# A Helical Minibinder for DNA Polymerase Epsilon Subunit 3

The surface that the binder covered on DNA polymerase epsilon subunit 3 was broad and largely hydrophobic. Several helices and their connecting loops presented aliphatic and aromatic side chains, interspersed with polar residues and exposed backbone groups.

Target sequence: MAEKPEDLNLPTSVVTKIIKESLPSHVKVSKEANVAIAKAASVFVLYATSCSNNAAMKANRKTIHGNDVISAMGDMEFDKFVRPLENSLENWKKSQQKKKDTAAAKKKADSERKK

The binder had 66 residues and laid two helices against this surface.

Starting sequence: SKQELVEEAARESQPMYEDPVRGYMGGDDSPEAREQARWTASVLVNATIRFVRMLARAAQGAPPPN

Computed backbone of the complex, before any changes:
Amino acid sequence: MAEKPEDLNLPTSVVTKIIKESLPSHVKVSKEANVAIAKAASVFVLYATSCSNNAAMKANRKTIHGNDVISAMGDMEFDKFVRPLENSLENWKKSQQKKKDTAAAKKKADSERKK
Amino acid sequence: SKQELVEEAARESQPMYEDPVRGYMGGDDSPEAREQARWTASVLVNATIRFVRMLARAAQGAPPPN
Repeated sequence: MAEKPEDLNLPTSVVTKIIKESLPSHVKVSKEANVAIAKAASVFVLYATSCSNNAAMKANRKTIHGNDVISAMGDMEFDKFVRPLENSLENWKKSQQKKKDTAAAKKKADSERKK
Repeated sequence: SKQELVEEAARESQPMYEDPVRGYMGGDDSPEAREQARWTASVLVNATIRFVRMLARAAQGAPPPN
């Protein structure tokens, strides 16, 4: 079970990949910059989790829901994240049912490729 | 495409967050709690990715997309 906030961090490799995709392909990102951004992302996750918990408590819940994270973005003054996250959550929920079949096929294909 | 690679990385990261989100967020091990944790993990990962993109672009001096 997850017992610590750092269990919510993105892997460093994922952070590095996201950084590269956000910048022009000719731009090199130093190791120090990757570490700094990954550290800032860890702080962001911790802060977002705290704000999300407050939103759940206001709704008389102990469990944080996806909408609580979206509400937390507004509380953290990342208002520009709210609409895109709402859209992404809605699309994710709709596609979850369709993607169960696709994910099973992909998992099967991925297993065959590991040879 | 580069955007597809980012989305694939986020999708691959979400399953690893389901148990931590459920445990840290106070959910039990029921199917309903696991489903809720999947939705919460999806939003949290997406928000974190957007934050990382914003920082990377800001560090280069480009205006944020939003």

All structures and effects on binding came from prediction, so they are plausible estimates rather than measurements. Each trial introduced one or more substitutions into the template, meaning the best design so far, and was compared with it.

## The second helix and the loop before it

In trial 1, p.Ala47Thr was computed to be unfavorable. The binder's alanine, midway along the second helix, had rested against target Phe44, Met73 and Leu85. The variant could not be placed reliably on the target, so crowding by the branched, partly polar threonine was only a possible explanation.

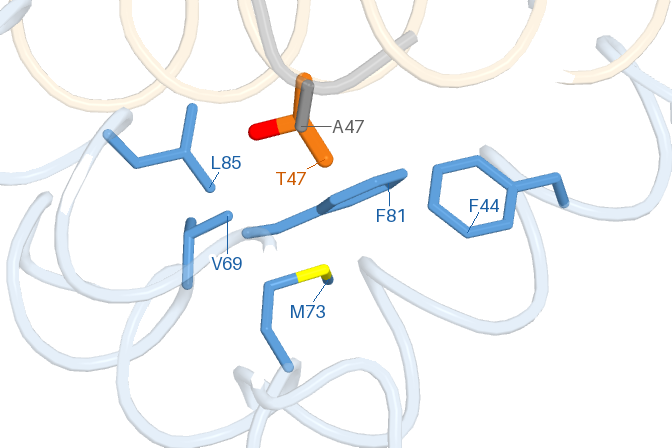
The p.Ala47Thr site, with the old side chain gray, the new one orange, and target residues including Phe44, Met73 and Leu85 blue. Each close-up shows one of several predicted models, with close polar atoms joined by dashes; the text counts only contacts that most of the models share.

Trial 2, p.Gly27Gln, was computed to be neutral. Neither residue made a lasting target contact from the loop between the binder's helices. As after every neutral or unfavorable trial, the template stayed unchanged.

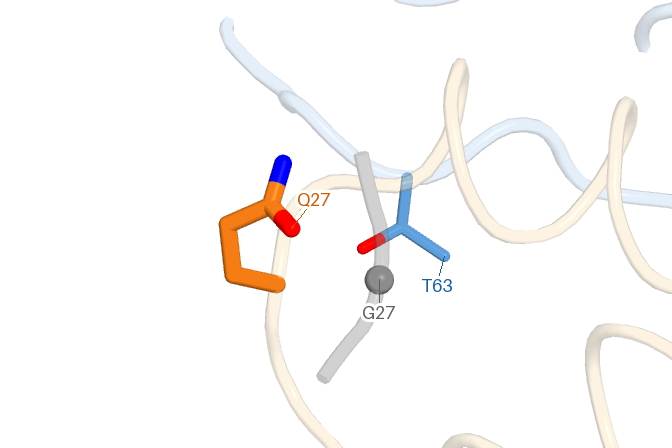
The p.Gly27Gln site with target Thr63.

The computed effect of p.Gln36Glu in trial 3 was also neutral. Both side chains lay against target His65 from the early part of the second helix, suggesting that this contact tolerated either an amide or a similarly shaped carboxylate.

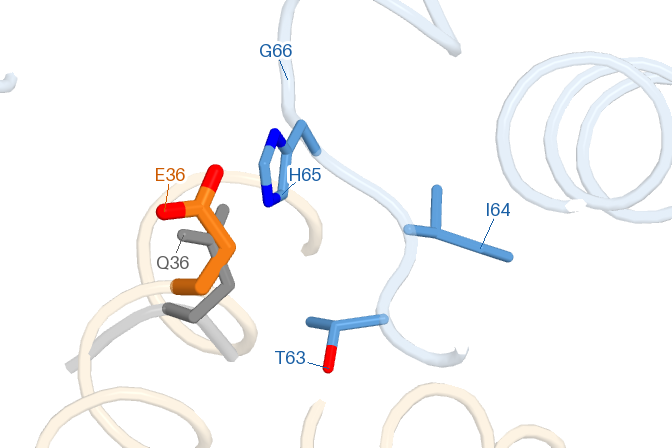
Substitution p.Gln36Glu beside target Thr63, Ile64, His65 and Gly66.

In trial 4, p.Trp39Glu was computed to be favorable and entered the template. The tryptophan had leaned on target Trp92 and Lys93, whereas glutamate touched Gly66, Leu89 and Trp92. A slimmer, flexible side chain may have fitted better between the target's helices, where a carboxylate could also accept a backbone hydrogen bond.

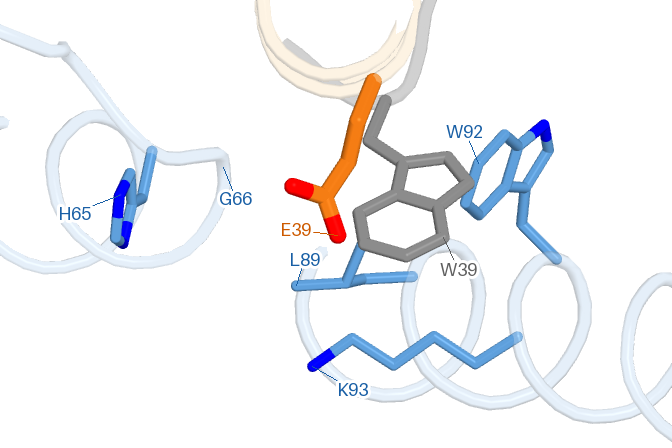
Substitution p.Trp39Glu among target Gly66, Leu89, Trp92 and Lys93.

Trial 5 introduced p.Gln60Ala, which was computed to make little difference. At the far end of the second helix, alanine still reached target Leu23, while binder Met25 gained contact with target Ile64. The glutamine's amide therefore seemed dispensable.

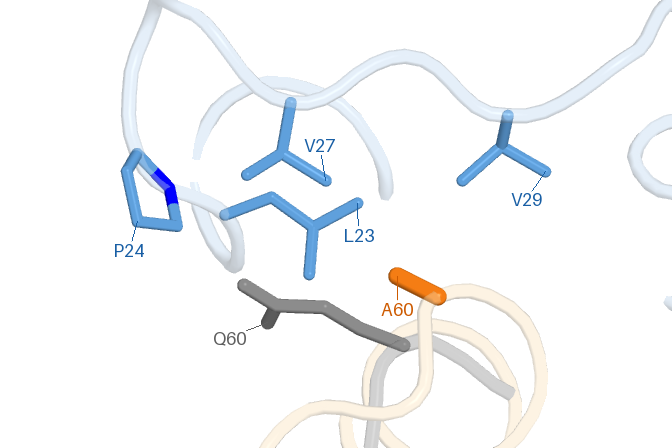
The p.Gln60Ala site with target Leu23, Pro24, Val27 and Val29.

## The first helix near target Leu8 and Thr49

For trial 6, p.Pro20Leu was computed to be favorable and was carried forward. Proline had touched target Leu8, while leucine reached Leu46 and Thr49. Earlier in the helix, binder Leu5 and Glu8 gained contacts with target Lys20 and Lys17, and binder Glu12 hydrogen-bonded to target Ser13, although binder Thr48 lost target Leu10. Proline lacks the amide hydrogen needed for regular helical bonding, so replacing it may have seated the whole helix better.

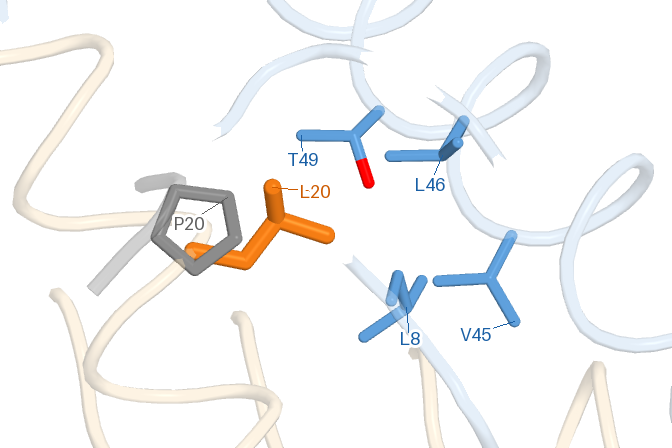
Substitution p.Pro20Leu with target Leu8, Val45, Leu46 and Thr49.

Trial 7 combined p.Met16Ile, p.Tyr17Phe and p.Leu20Tyr, and the set was computed to be neutral. Methionine had run along target Leu8 through Pro11, but isoleucine retained only Pro11. Phenylalanine preserved the contacts with target Leu10 and Val45, and the new tyrosine added target Leu8 and Val45 to the leucine's partners. Gains and losses may have cancelled, or each may have mattered little.

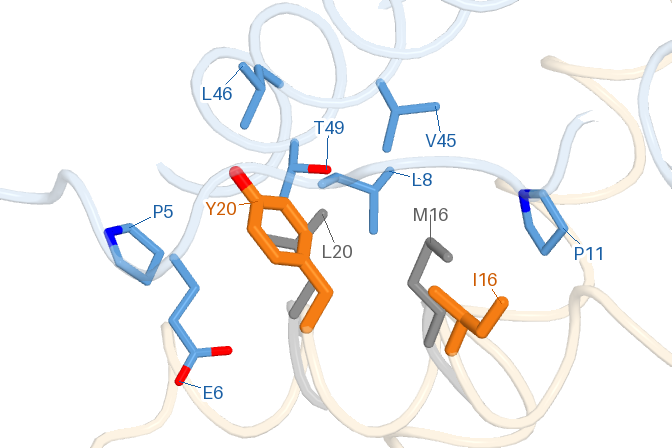
Substitutions p.Leu20Tyr and p.Met16Ile with target Leu8, Pro11, Val45, Leu46 and Thr49.

## The second helix near target Ile37 and Phe81

In trial 8, p.Leu55Ile was computed to leave binding about the same. Both isomers met target Ile37, and binder Met54 picked up target Phe81. This hydrophobic contact appeared indifferent to where the side chain branched.

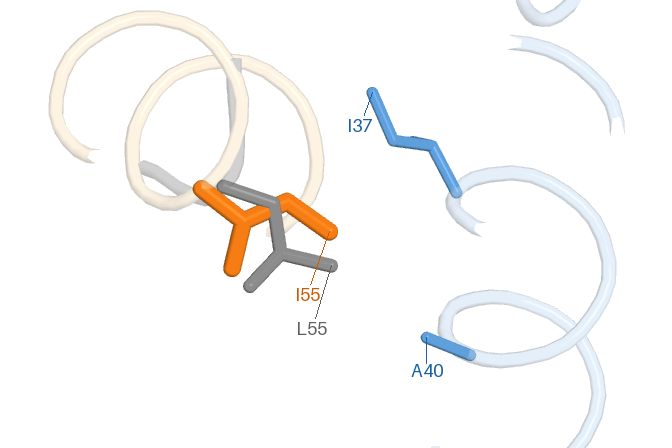
The p.Leu55Ile site beside target Ile37 and Ala40.

Trial 9, p.Arg50Tyr, had a neutral computed outcome. Tyrosine kept the arginine's contacts with target Phe81 and Pro84 and added Leu85. Elsewhere, binder Met54 gained target Phe81 and binder Leu20 lost target Leu46. The arginine's aliphatic stem may already have covered this patch adequately.

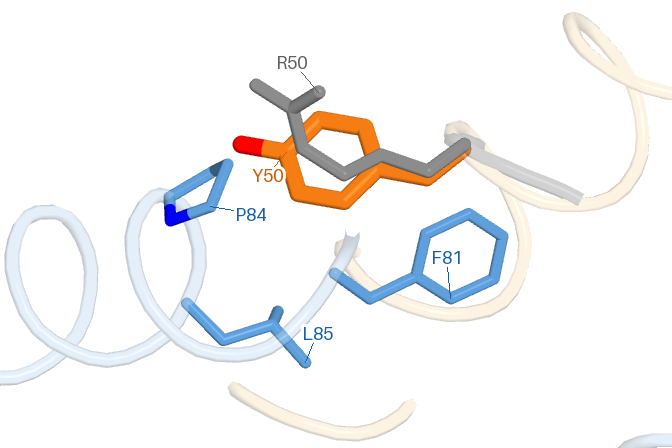
Substitution p.Arg50Tyr with target Phe81, Pro84 and Leu85.

## The binding face of the first helix

With p.Met16Gln, trial 10 was computed to be neutral. Methionine had spanned target Leu8 through Pro11, whereas the more polar glutamine only grazed Leu8. Binder Lys2, Leu5 and Val6 also lost contacts, while binder Leu20 gained target Leu8. The contacts did not explain why these losses were tolerated.

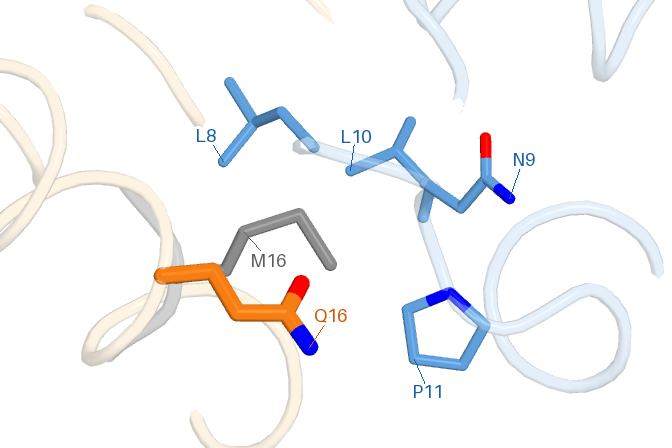
Substitution p.Met16Gln alongside target Leu8, Asn9, Leu10 and Pro11.

Trial 11 introduced p.Ser13Leu, which was computed to be favorable and joined the template. Both residues touched target Val14, but leucine offered more nonpolar surface and probably covered the valine better than a small hydroxyl-bearing side chain could. The gain came despite lost interactions of binder Ala9, Glu12 and Met16 with target Val14, Ser13 and Leu8, respectively.

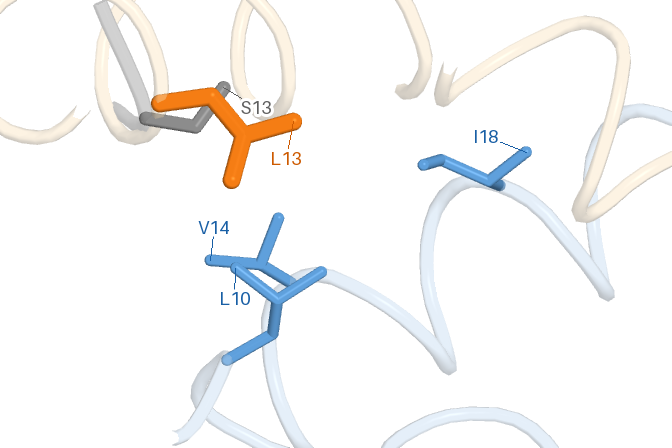
The p.Ser13Leu site with target Leu10, Val14 and Ile18.

No appreciable change was computed for p.Val21Met in trial 12. The longer methionine met target Ile64, just as valine had. Binder Met16 gained target Leu10, but binder Leu20 and Tyr24 lost target Thr49 and Ser50, and binder Glu39 lost a hydrogen bond to the target's Gly66 backbone. Extra length apparently rearranged contacts without benefit.

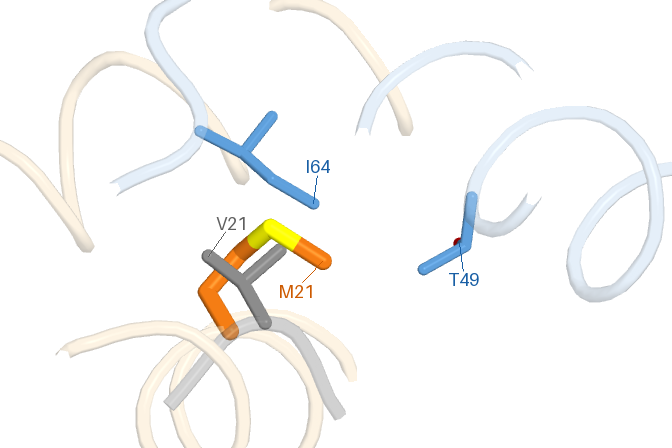
Substitution p.Val21Met near target Thr49 and Ile64.

## Both helices, from target Ile64 to Trp92

Trial 13 brought together p.Tyr24Phe, p.Val52Ile and p.Gln60Thr and was computed to be neutral. Phenylalanine lost target Met1 but kept Thr49, Ser50, Asn53 and Ile64, suggesting that the ring supplied most of the tyrosine's contact. Isoleucine added target Val15 and Ala41 to the valine's partners, Ile18 and Ile37. Threonine kept target Val27 but gave up Leu23.

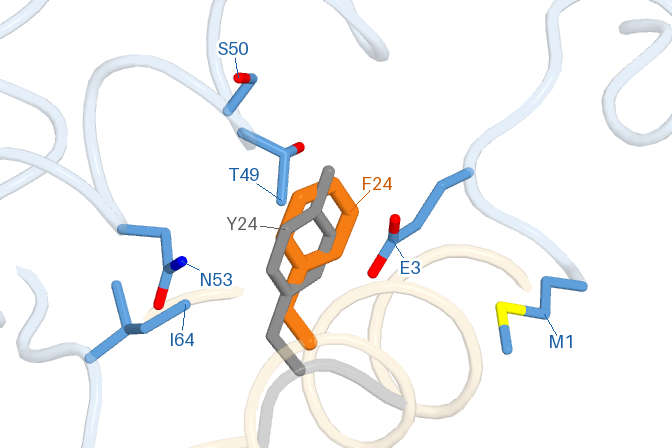
The p.Tyr24Phe site with target Met1, Thr49, Ser50, Asn53 and Ile64.

Together, p.Val21Ala, p.Glu35Arg and p.Ser42Ala were computed to be neutral in trial 14. Shortening binder residue 21 removed its contact with target Ile64, and arginine lost the glutamate's marginal approach to target Trp92 and Lys100. Binder Ala42 met target Trp92 as serine had. Binder Gln36 gained a hydrogen bond to target His65 while binder Thr40 lost one to the target's Gly66 backbone, perhaps an even exchange.

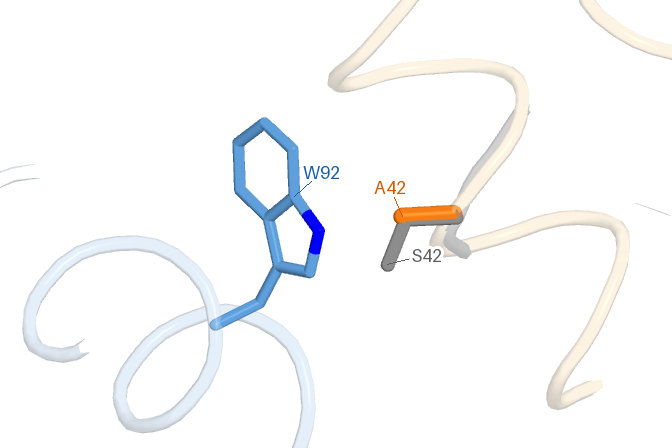
Substitution p.Ser42Ala next to target Trp92.

Trial 15 repeated p.Arg50Tyr on the template that now carried Leu13, and it was again computed to be neutral. The ring once more added target Leu85 to Phe81 and Pro84, and binder Asn46 gained a hydrogen bond to target Ser88. Additional contacts thus did not guarantee stronger predicted binding.

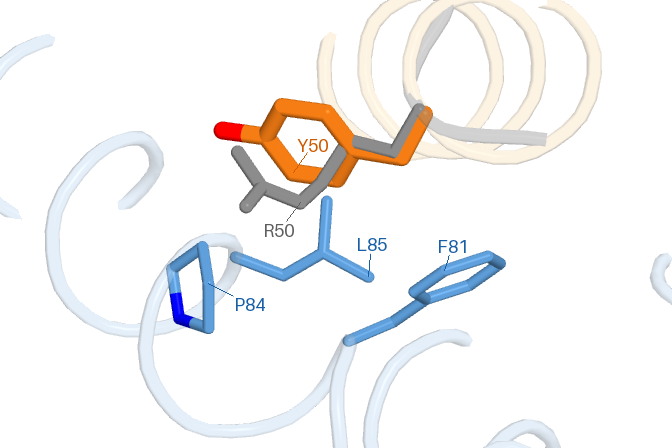
The p.Arg50Tyr site beside target Phe81, Pro84 and Leu85.

In trial 16, the combination of p.Met25Phe, p.Gln36Ser and p.Ala62Leu was computed to be favorable, and all three were carried forward. Phenylalanine kept the methionine's contact with target Thr63 and added Ile64. Serine exchanged the glutamine's contact with target His65 for a hydrogen bond to the Ile64 backbone. In the binder's tail, leucine reached target Pro24, where alanine had lacked a stable partner. Binder Tyr24 lost target Ser50. Any of the new interactions could have helped, but no substitution was tested alone.

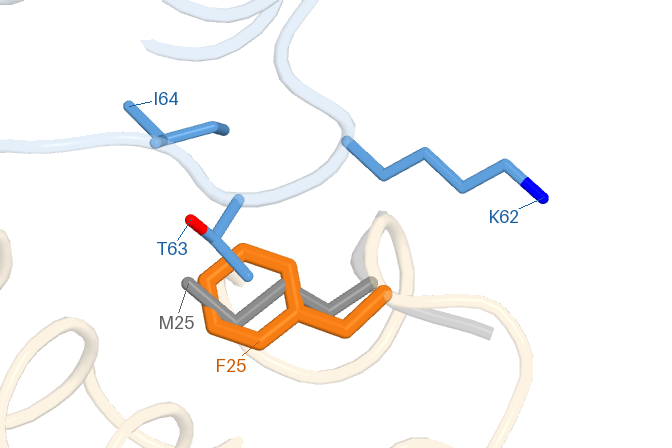
Substitution p.Met25Phe with target Lys62, Thr63 and Ile64.

## The hydrophobic patches at target Phe44 and Val14

Trial 17, p.Ala47Glu, was computed to be unfavorable. Alanine had touched target Phe44 and Leu85, whereas glutamate lay among Phe44, Met73 and Phe81. Binder Phe51 lost target Phe81, and binder Leu62 lost target Pro24. Burying a charge here was probably costly, and together with the threonine result this suggested a preference for a small, nonpolar residue.

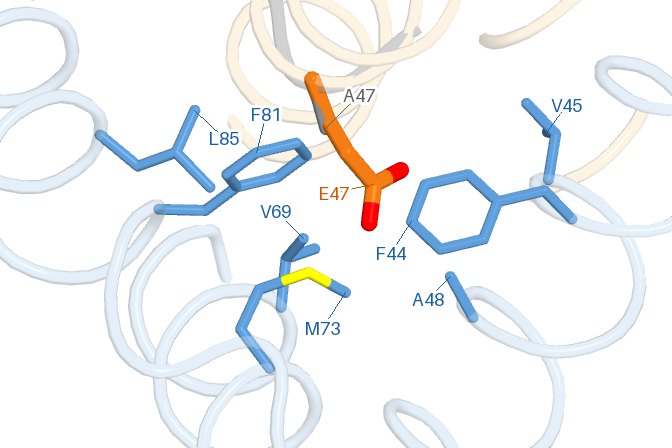
Substitution p.Ala47Glu among target Phe44, Met73, Phe81 and Leu85.

For p.Phe51Ile in trial 18, the computed effect was neutral. Isoleucine lost target Ala40 but retained Ala41, Phe44, Phe78 and Phe81, while binder Leu62 lost target Pro24. Despite its aromatic lining, this site seemed to accept aliphatic bulk about as well as a ring.

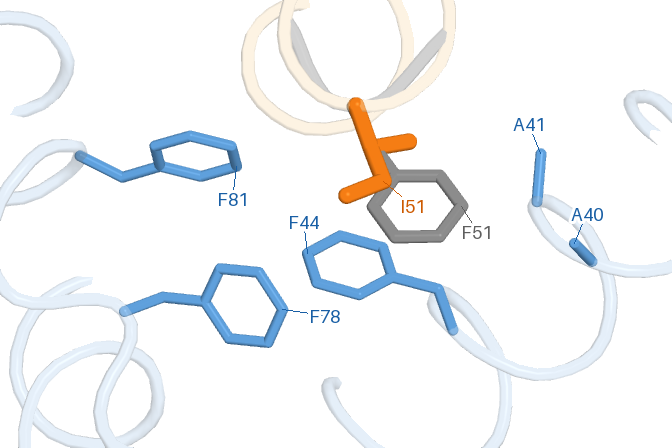
The p.Phe51Ile site with target Ala40, Ala41, Phe44, Phe78 and Phe81.

In trial 19, p.Leu13Lys was computed to be unfavorable. Leucine had covered target Val14. Lysine instead ran along target Leu8 through Pro11 and hydrogen-bonded to the backbone of Asp7 and Asn9. Binder Tyr17, Met54 and Arg57 gained contacts, but binder Lys2, Glu8 and Ala9 lost interactions with target Leu23, Lys17 and Ile18. The new bonds apparently could not repay the loss of hydrophobic cover and the loosening of the helix's start.

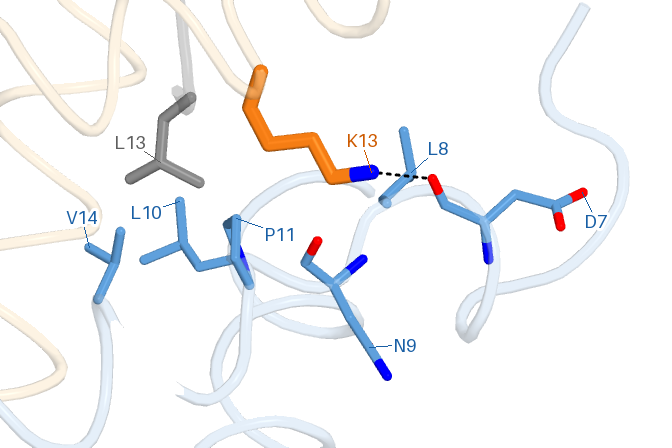
Substitution p.Leu13Lys with target Asp7 through Pro11 and Val14.

## The interface as a whole

The best design was the template from trial 16, carrying p.Ser13Leu, p.Pro20Leu, p.Met25Phe, p.Gln36Ser, p.Trp39Glu and p.Ala62Leu. It was computed to be far more favorable than the start, and its interface was predicted with confidence.

Final sequence: SKQELVEEAARELQPMYEDLVRGYFGGDDSPEARESARETASVLVNATIRFVRMLARAAQGLPPPN

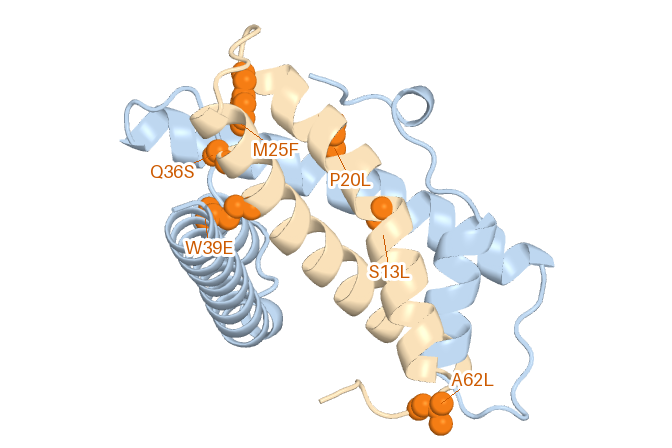
The final complex, with the target pale blue, the binder pale orange, and side chains that differ from the start as orange spheres.

On the binder's first helix, the predictions favored leucine at position 13, over target Val14, and a helix-compatible hydrophobic residue at position 20, near target Thr49. On the second, they favored glutamate over tryptophan at position 39, where it hydrogen-bonded to the target's Gly66 backbone, and alanine at position 47, against target Phe44 and Leu85. Binder Phe25, Ser36 and Leu62 were favored as a group.

Binder Val43, Phe51, Val52 and Leu55 supplied much of the remaining modelled hydrophobic contact, with isoleucine tolerated at 51 and 55. Binder Thr40 hydrogen-bonded to the target backbone from Ile64 to Gly66, although neither it nor Val43 was varied. The predictions argued against serine or lysine at binder position 13, proline at 20, and larger polar or charged residues at 47. Overall, they favored nonpolar side chains sized to each hydrophobic patch, with polar partners for the exposed backbone around target Gly66.